Scientist: The target is a YfiR family protein from Herbaspirillum: MLSWLMVAGALPCHAQGDPDDAGRAADTARVVAGIISYVRWPQPQPQLQLCLVGLTRYAQELTEERLSTPGQRITPRLVTELTVAALEGCRLVYIGKLSEADYRKLLPQVVDHPVLSFAEADVSCDTGSMFCLKSRGKQIAFDANLDAIARSGLRVHPSVLQLARRKPSP

The starting design is a 65-residue minibinder: MDEEEDEFVELIPNEPNGGTRIRVYLKDDDELTPEQEAALERAIKFMERYYEERGIEIEDDVPPQ

Here is the predicted structure of the unmutated complex.
Amino acid sequence: MLSWLMVAGALPCHAQGDPDDAGRAADTARVVAGIISYVRWPQPQPQLQLCLVGLTRYAQELTEERLSTPGQRITPRLVTELTVAALEGCRLVYIGKLSEADYRKLLPQVVDHPVLSFAEADVSCDTGSMFCLKSRGKQIAFDANLDAIARSGLRVHPSVLQLARRKPSP
Amino acid sequence: MDEEEDEFVELIPNEPNGGTRIRVYLKDDDELTPEQEAALERAIKFMERYYEERGIEIEDDVPPQ
């Protein structure tokens, strides 16, 4: 009598098993870098920290090499505890999945401050982030939240919407 | 039959306490149709007006792509 109790249970759909994750990670980096190029902070700085917060799925290519330009270094930093001290110095935040309690710790330090904020694709976009990424097939779209942008003190040129004109990278 | 699902640029008005969003879908090619060009121009003009109504300056120099 064969007793295999192999539960032929479907494994949960995780980001790791989705073949589109690599494409979305690449698109995420391209979109984030593109948006950054249209943004000016009120006090220009040659080096800025991008704080990665929450559980991320598509942030693998948000690297210093991929995001920096000759005139502006952007250094990613993982922030695991959402204290005022840990978030000090963040000029950009990339927000993965967070609990409601963690959103309440994060948002007062981002909303109405000159901190460029991105919500990761497929994360709720009701947090007041300036840019909410969205997956569409293998690609990344975004919503620009005009109220959040206007209240931030950052200058985001309206030509940021021209990112819709996808061009091959040189 | 779902070809019209691919909305290129969309204004998403949030009434007074929400916020106004502009949704942008990125295309894989460099060429936009005339309809898409017009939609993009309308969205850019909308954002410019949104800033103007709030006294927000728009810098003349556009960062390089």
């Amino acid at each position: 009598m064969l007793s295999w109790l192999m539960v032929a249970g479907a494994l949960p759909c995780h980001a790791q098993g989705d073949p589109d994750d690599a494409g979305r990670a690449a698109d995420t980096a391209r979109v984030v870098a593109g948006i950054i190029s249209y943004v000016r902070w009120p006090q220009p700085q040659p080096q800025l920290q991008l704080c990665l917060v929450g559980l991320t799925r598509y942030a693998q290519e948000l690297t210093e090499e991929r995001l920096s330009t000759p005139g502006q270094r952007i250094t990613p930093r993982l922030v695991t505890e959402l204290t005022v001290a840990a978030l000090e110095g963040c000029r950009l935040v990339y927000i993965g999945k967070l609990s409601e309690a963690d959103y309440r710790k994060l948002l007062p330090q981002v909303v109405d401050h000159p901190v460029l904020s991105f919500a990761e694709a497929d994360v709720s976009c009701d947090t007041g982030s300036m840019f909410c990424l969205k997956s569409r097939g293998k690609q990344i779209a975004f919503d620009a939240n005009l109220d959040a942008i206007a209240r931030s003190g950052l200058r985001v040129h309206p030509s940021v919407l021209q990112l819709a004109r996808r061009k091959p990278s040189p | 039959m779902d070809e019209e699902e691919d909305e290129f640029v969309e204004l998403i008005p949030n009434e007074p306490n929400g916020g106004t969003r502009i949704r942008v879908y990125l295309k894989d090619d460099d060429e936009l149709t005339p309809e898409q060009e017009a939609a993009l121009e309308r969205a850019i003009k909308f954002m410019e007006r949104y800033y103007e109504e709030r006294g927000i300056e728009i810098e003349d120099d556009v960062p390089p792509q």

Where do they meet?

Colleague: The binder's second strand pairs with the target's backbone at F142 and A144. Its helix covers the target's L146, P158 and L161, and its tail reaches the target's Y38 and R40. All structures and outcomes here are computed, not measured.

Scientist: Let's call the best design so far the template. Every change is to the binder, and residues numbered above 65 are the target's. Binder Y25 lies in a loop against R136 and A141. Is Y25I predicted to bind worse than the start?

Colleague: No, better, so it becomes the template. I25 touches Q139 and A141, and binder K27 gains a backbone hydrogen bond with A164. The branched side chain may favor an extended backbone just beyond the paired strand.

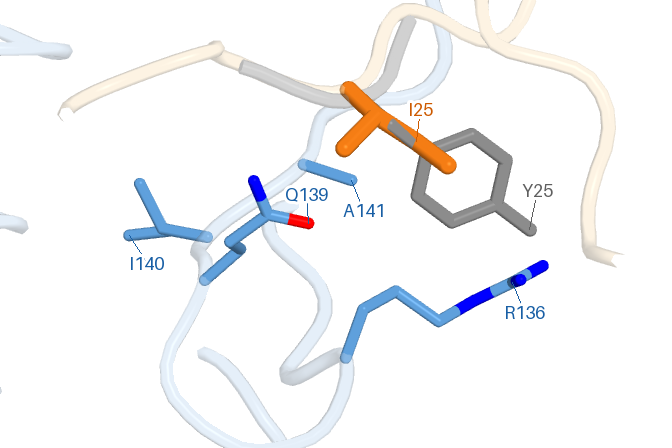
Y25I, with the old side chain gray, the new one orange, and target R136, Q139, I140 and A141 blue. Dashes in these pictures mark polar contacts in a single prediction; a bond that most other predictions lack is treated as absent in the text.

Scientist: L26 rests on I140 and F142. In the helix, Y50 touches L146, while Y51 contacts I149 and P158 and hydrogen-bonds to V156's backbone. Does L26A+Y50R+Y51F push predicted affinity up or down?

Colleague: Down, so the template stays. R50 gains a salt bridge with D147, but A26 no longer reaches F142, and F51 lacks the hydroxyl that bonded to V156. Either loss might outweigh the gain.

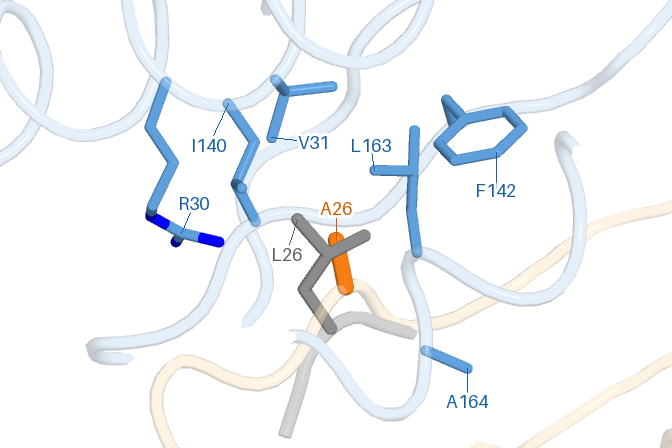
L26A near target I140, F142, L163 and A164.

Scientist: E59, in the tail, forms a salt bridge with target R40. What is the net effect of E59P?

Colleague: None is predicted, and it isn't kept. Proline lies against the target's R40, R155, V156 and H157, perhaps making up in packing for the lost charge pair.

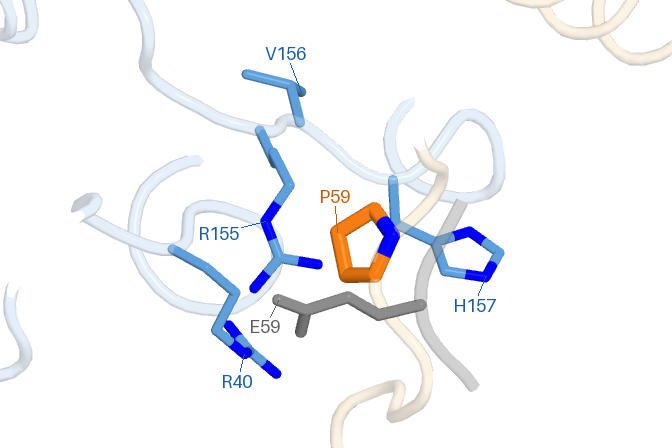
E59P beside target R40, R155, V156 and H157.

Scientist: L26 also bonds to I140's backbone, loop residue D29 has no stable partner, and Y51 sits by I149, V156 and P158. What is the modelled effect of L26P+D29Y+Y51Q?

Colleague: Positive, and this is the new template. Proline gives up the I140 bond but meets A141, A164 and R166. Y29 lies along R165, K167 and P168 and bonds to R166's backbone. Q51 keeps the V156 bond without the ring's packing. Securing the target's C-terminal stretch plausibly helps, though no single change can take the credit.

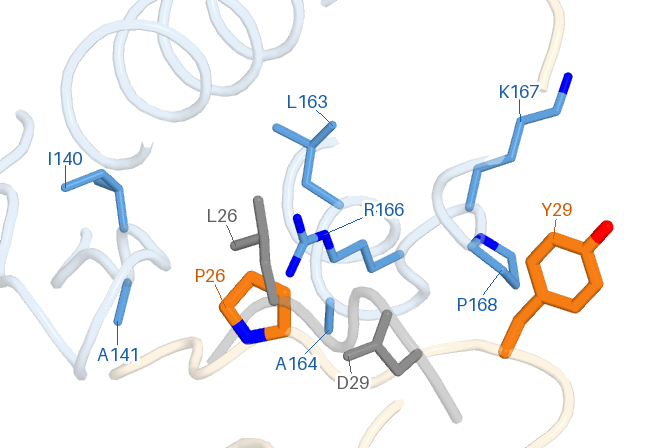
L26P and D29Y with target A141, A164, R166, K167 and P168.

Scientist: K27, in that loop, makes backbone bonds with A164 and R166. I'm considering ordering K27M. Should it bind better or worse?

Colleague: Worse; predicted binding drops. Both bonds survive, but binder D28 loses P168, and Y29 loses its R165 contact and R166 bond. Lysine may help position the loop around it.

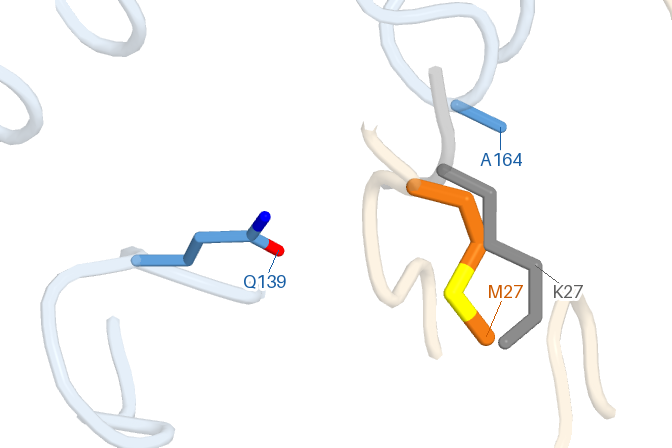
K27M near target Q139 and A164.

Scientist: V9, in the first strand, only grazes A164. Would you estimate that V9Y improves, impairs or maintains binding?

Colleague: It is predicted to impair binding severely. Y9 finds no lasting partner, and the binder's I25, D28 and Y29 each lose a contact. Perhaps the bulky ring disturbs the fold supporting that loop.

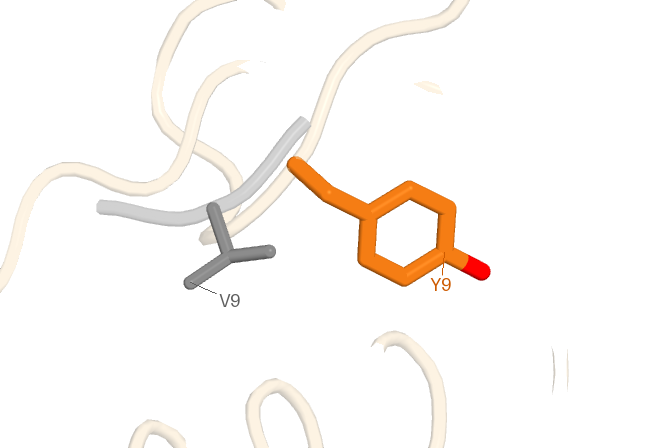
V9Y, with the old binder laid onto the new pose and no target residue close enough to draw.

Scientist: Y50 now rests on L146 and D147. Is Y50W a worse binder than the template?

Colleague: No, it is predicted to bind about the same, so we keep tyrosine. Tryptophan covers both residues and adds A150, suggesting that either ring is enough here.

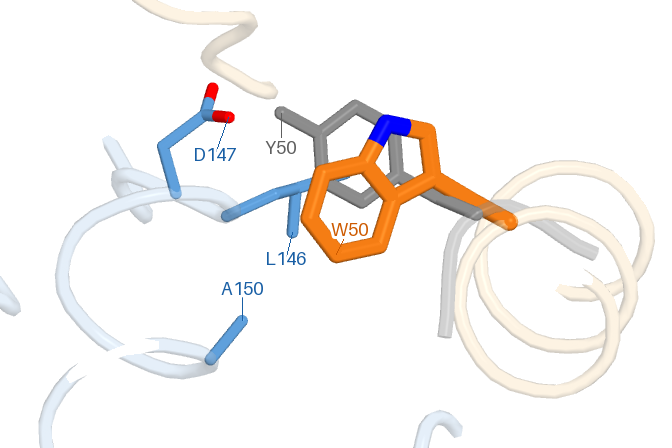
Y50W against target L146, D147 and A150.

Scientist: F8 sits in a loop against A164. Which way does F8W move affinity?

Colleague: Down, in the prediction. W8 makes no consistent contact with the target, so the larger ring probably fits this spot poorly.

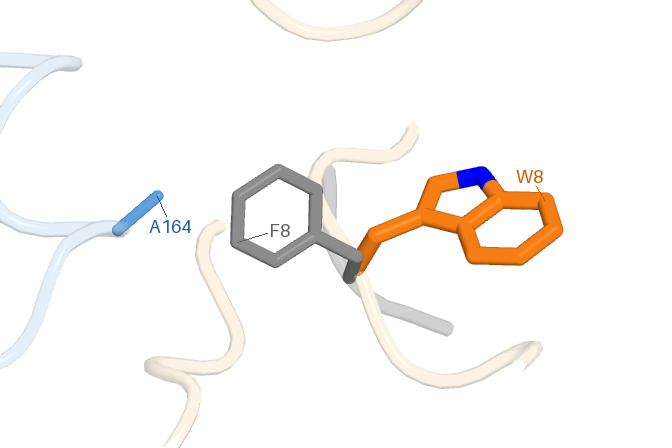
F8W near target A164.

Scientist: Loop residue G18 brushes N145, helix residue I44 touches P158, L161 and Q162, and Y50 covers L146 and D147. What is the net result of G18P+I44V+Y50L?

Colleague: A large predicted loss. P18 has no stable contact, V44 loses Q162, and L50 loses D147. Smaller side chains may thin the helix's packing, and proline may strain a loop that had glycine's flexibility, but these effects can't be separated.

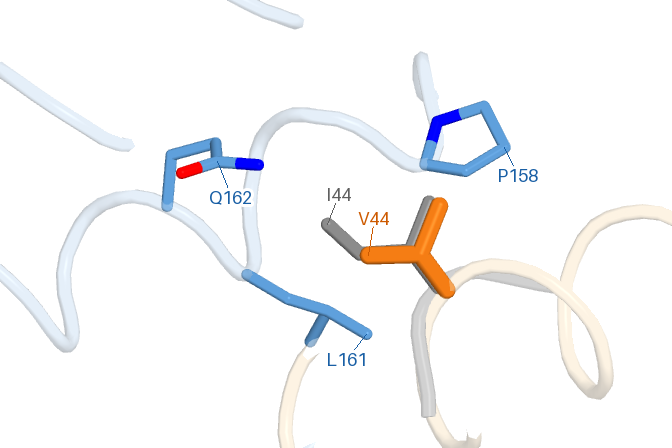
I44V by target P158, L161 and Q162.

Scientist: R21, on the paired strand, lies along D143, A144 and N145, forming a salt bridge with D143 close to the positive K134. What is the effect of R21K?

Colleague: Neutral in the model, so arginine stays. Lysine keeps N145 and pairs with D126 instead. A positive charge can apparently use either aspartate.

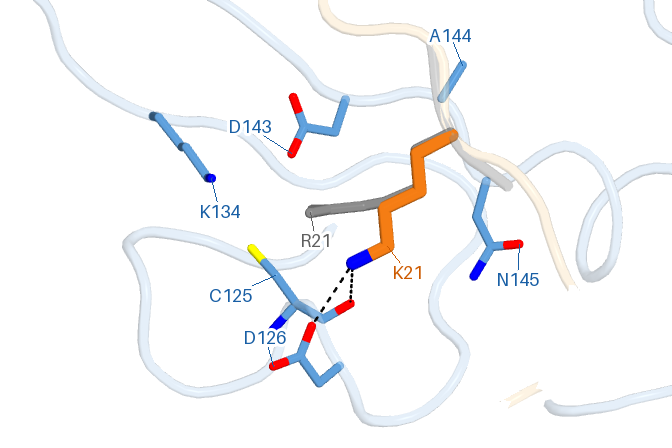
R21K among target D126, K134, D143 and N145.

Scientist: Besides R21's bridge to D143, the helix has E37 paired with R165, and L40 against L161, Q162 and R165. If I ordered R21D+E37Q+L40A, should I expect better or worse binding?

Colleague: Far worse, by prediction. D21 puts a negative charge beside D143, while binder Q37 and A40 lose their hold on the target. The binder's F8, V24 and P26 also come off A164. Charge repulsion and lost packing probably add up.

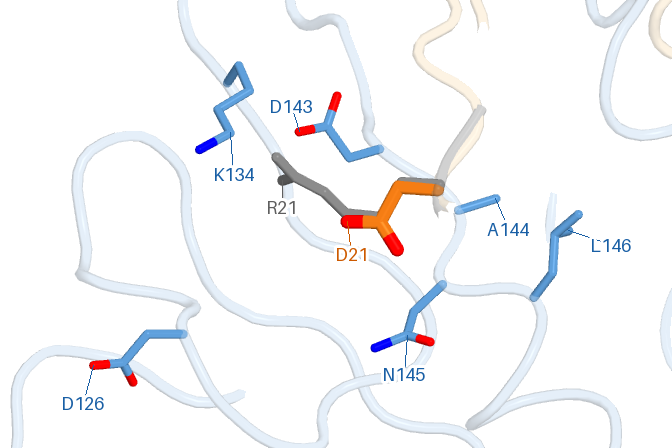
R21D near target D126, D143, A144 and N145.

Scientist: In the current template, E59 hardly reaches H157. What is your estimate for E59P in this setting?

Colleague: It likely maintains binding and isn't adopted. Proline again meets the target's R40 and R155 through H157, so extra contact here seems to count for little.

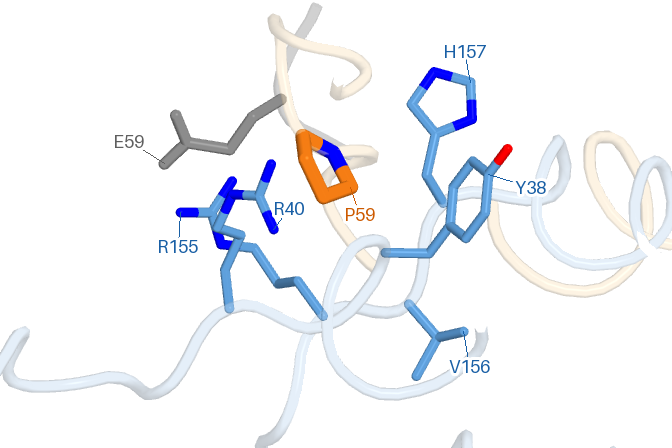
E59P in the current template, by target R40, R155, V156 and H157.

Scientist: F8 touches A164, D28 touches P168, and helix residue M47 nestles among L146, V156, P158, V160 and L161. Does F8L+D28E+M47W bind worse?

Colleague: Yes, it is predicted to. L8 keeps A164 and W47 adds A144 and I149, but E28 leaves P168, and both K27 and Y29 lose their bonds to R166. The loosened loop may cost more than tryptophan adds.

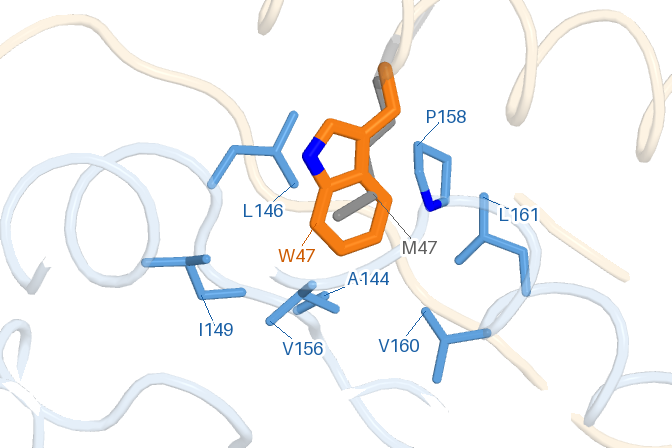
M47W among target L146, I149, V156, P158 and L161.

Scientist: D28 lies on P168, E59 skims H157, and tail residue P63 touches target S37 and Y38. Does D28W+E59K+P63W raise or lower affinity?

Colleague: It lowers predicted affinity. W28 adds Q139, and W63 spreads over the target's Y38, V39, R40, R155 and H157. However, K59 has no steady partner, and Y29 loses K167 and P168. The bulky W28 may displace its neighbor, and lysine may be unwelcome near the target's arginines.

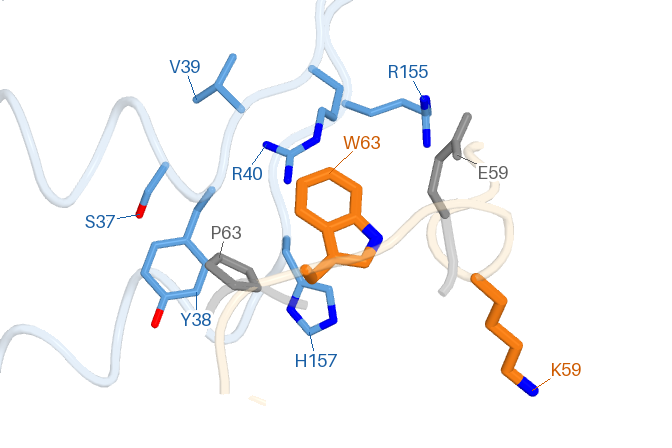
P63W and E59K near target Y38, R40, R155 and H157.

Scientist: E57, just past the helix, hydrogen-bonds to R155 through its backbone. What is the net effect of E57K?

Colleague: None is expected, and the template stands. The bond persists, presumably because a backbone contact depends little on side-chain charge.

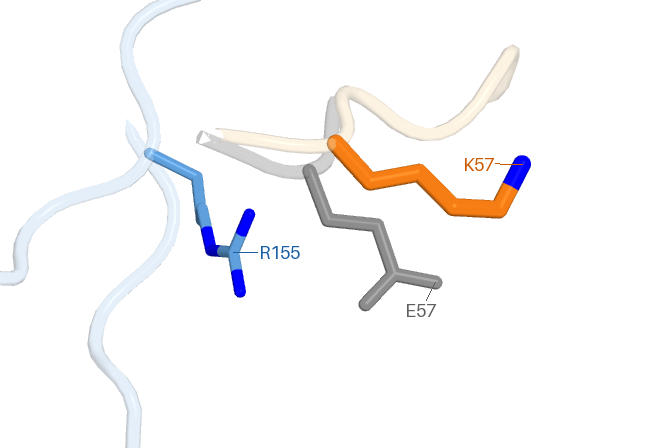
E57K beside target R155.

Scientist: K27 bonds to A164 and R166, helix residue E48 touches P158, and E57 bonds to R155. What about K27D+E48Q+E57P?

Colleague: Negative, as modelled. Q48 keeps P158, but P57 loses the R155 bond and D27 loses the R166 bond. D28 and Y29 shed the same contacts as with K27M, again hinting that lysine supports this loop.

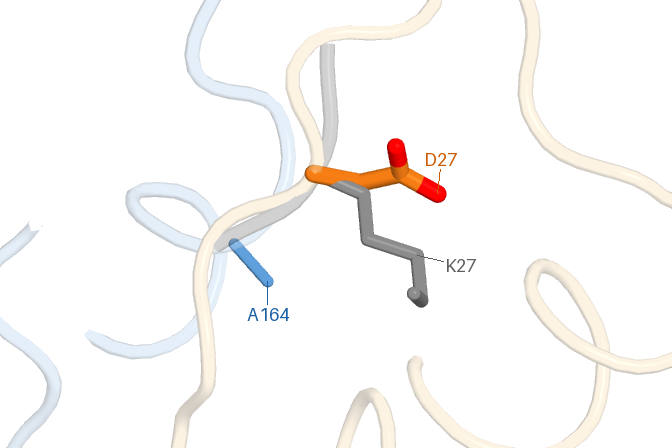
K27D near target A164.

Scientist: F8 touches A164, Y29 runs along R165 to P168, and binder E37 pairs with R165. Should F8R+Y29L+E37D bind better or worse?

Colleague: Much worse; predicted binding falls sharply. R8 bonds to A164's backbone and D37 keeps the salt bridge, but L29 only skims R166, and K27 loses both backbone bonds. The loop's release from the target is a likely cause.

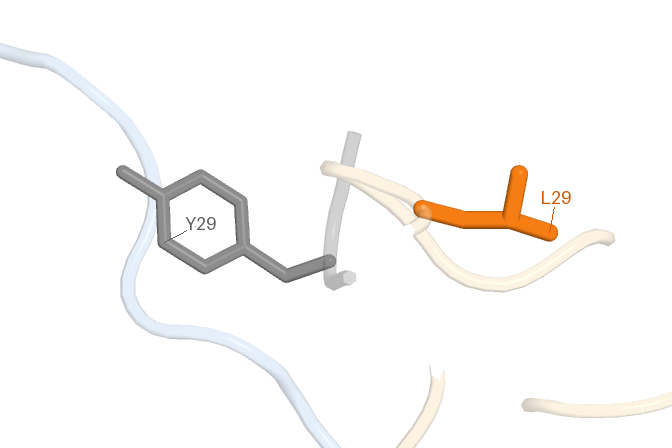
Y29L, with the old binder laid onto the new pose and no target residue near enough to show.

Scientist: Loop residue N17 grazes T127, R21 pairs with D143, and Y29 holds R165 to P168. Does N17Y+R21H+Y29L improve, impair or maintain binding?

Colleague: It likely impairs it. Y17 reaches D126, but H21 keeps its packing without the salt bridge, and L29 again loses nearly all of tyrosine's contacts. Both losses could contribute.

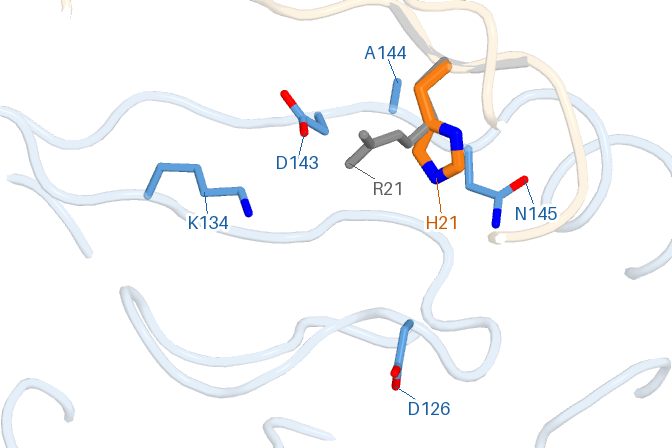
R21H among target D126, K134, D143, A144 and N145.

Scientist: F8 rests its ring on A164. Is F8Y a worse binder than the template?

Colleague: Yes, the prediction is weaker binding. Y8 keeps that contact and adds a hydrogen bond to A164's backbone, while Y29 loses P168. The contacts don't fully explain the drop.

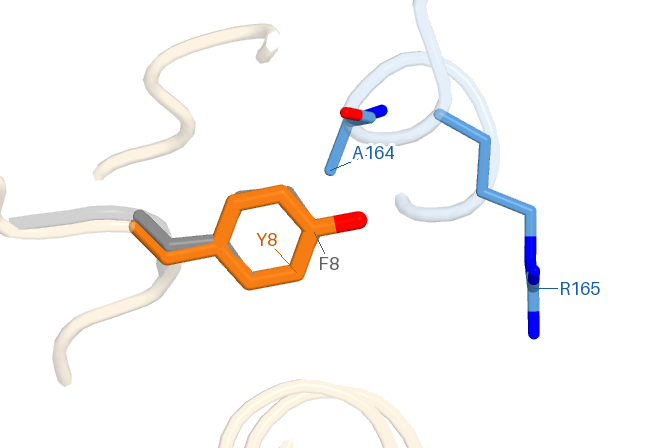
F8Y beside target A164 and R165.

Scientist: Which design comes out best overall?

Colleague: The one carrying Y25I+L26P+D29Y+Y51Q. It has a confidently modelled interface and is predicted to bind far better than the start: MDEEEDEFVELIPNEPNGGTRIRVIPKDYDELTPEQEAALERAIKFMERYQEERGIEIEDDVPPQ

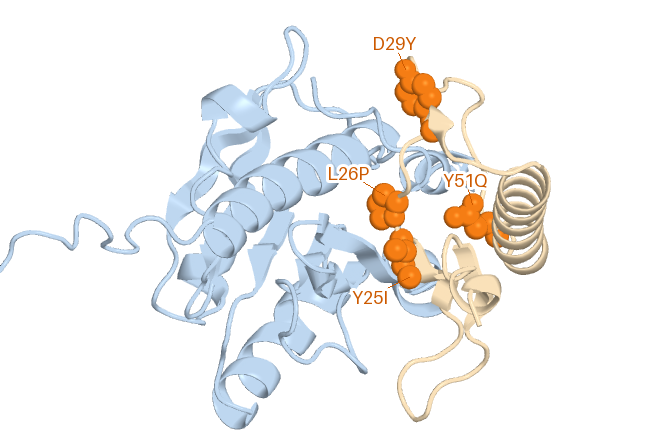
The final complex, with the target pale blue, the binder pale orange, and side chains that differ from the start as orange spheres.

Scientist: So what does this target want from a binder?

Colleague: The predictions favor a strand paired with target F142 and A144, with a positive side chain at binder position 21 near D143 or D126. They favor isoleucine at 25, followed by a loop whose P26, K27, D28 and Y29 hold the target from A164 to P168. On the helix, the best design has hydrophobic L40, I44 and M47 around target P158 and L161, an aromatic ring at 50 over L146, a hydrogen-bond donor at 51 for V156, and an acid at 37 for R165.

The predictions argue against replacing F8 or K27 and against tyrosine at 9. Less certainly, because those changes came in groups, they disfavor leucine at 29, an acid at 21 and smaller side chains on the helix face. Positions 57 and 59 tolerate some change, but extra contacts from the tail bring no predicted gain in these variants.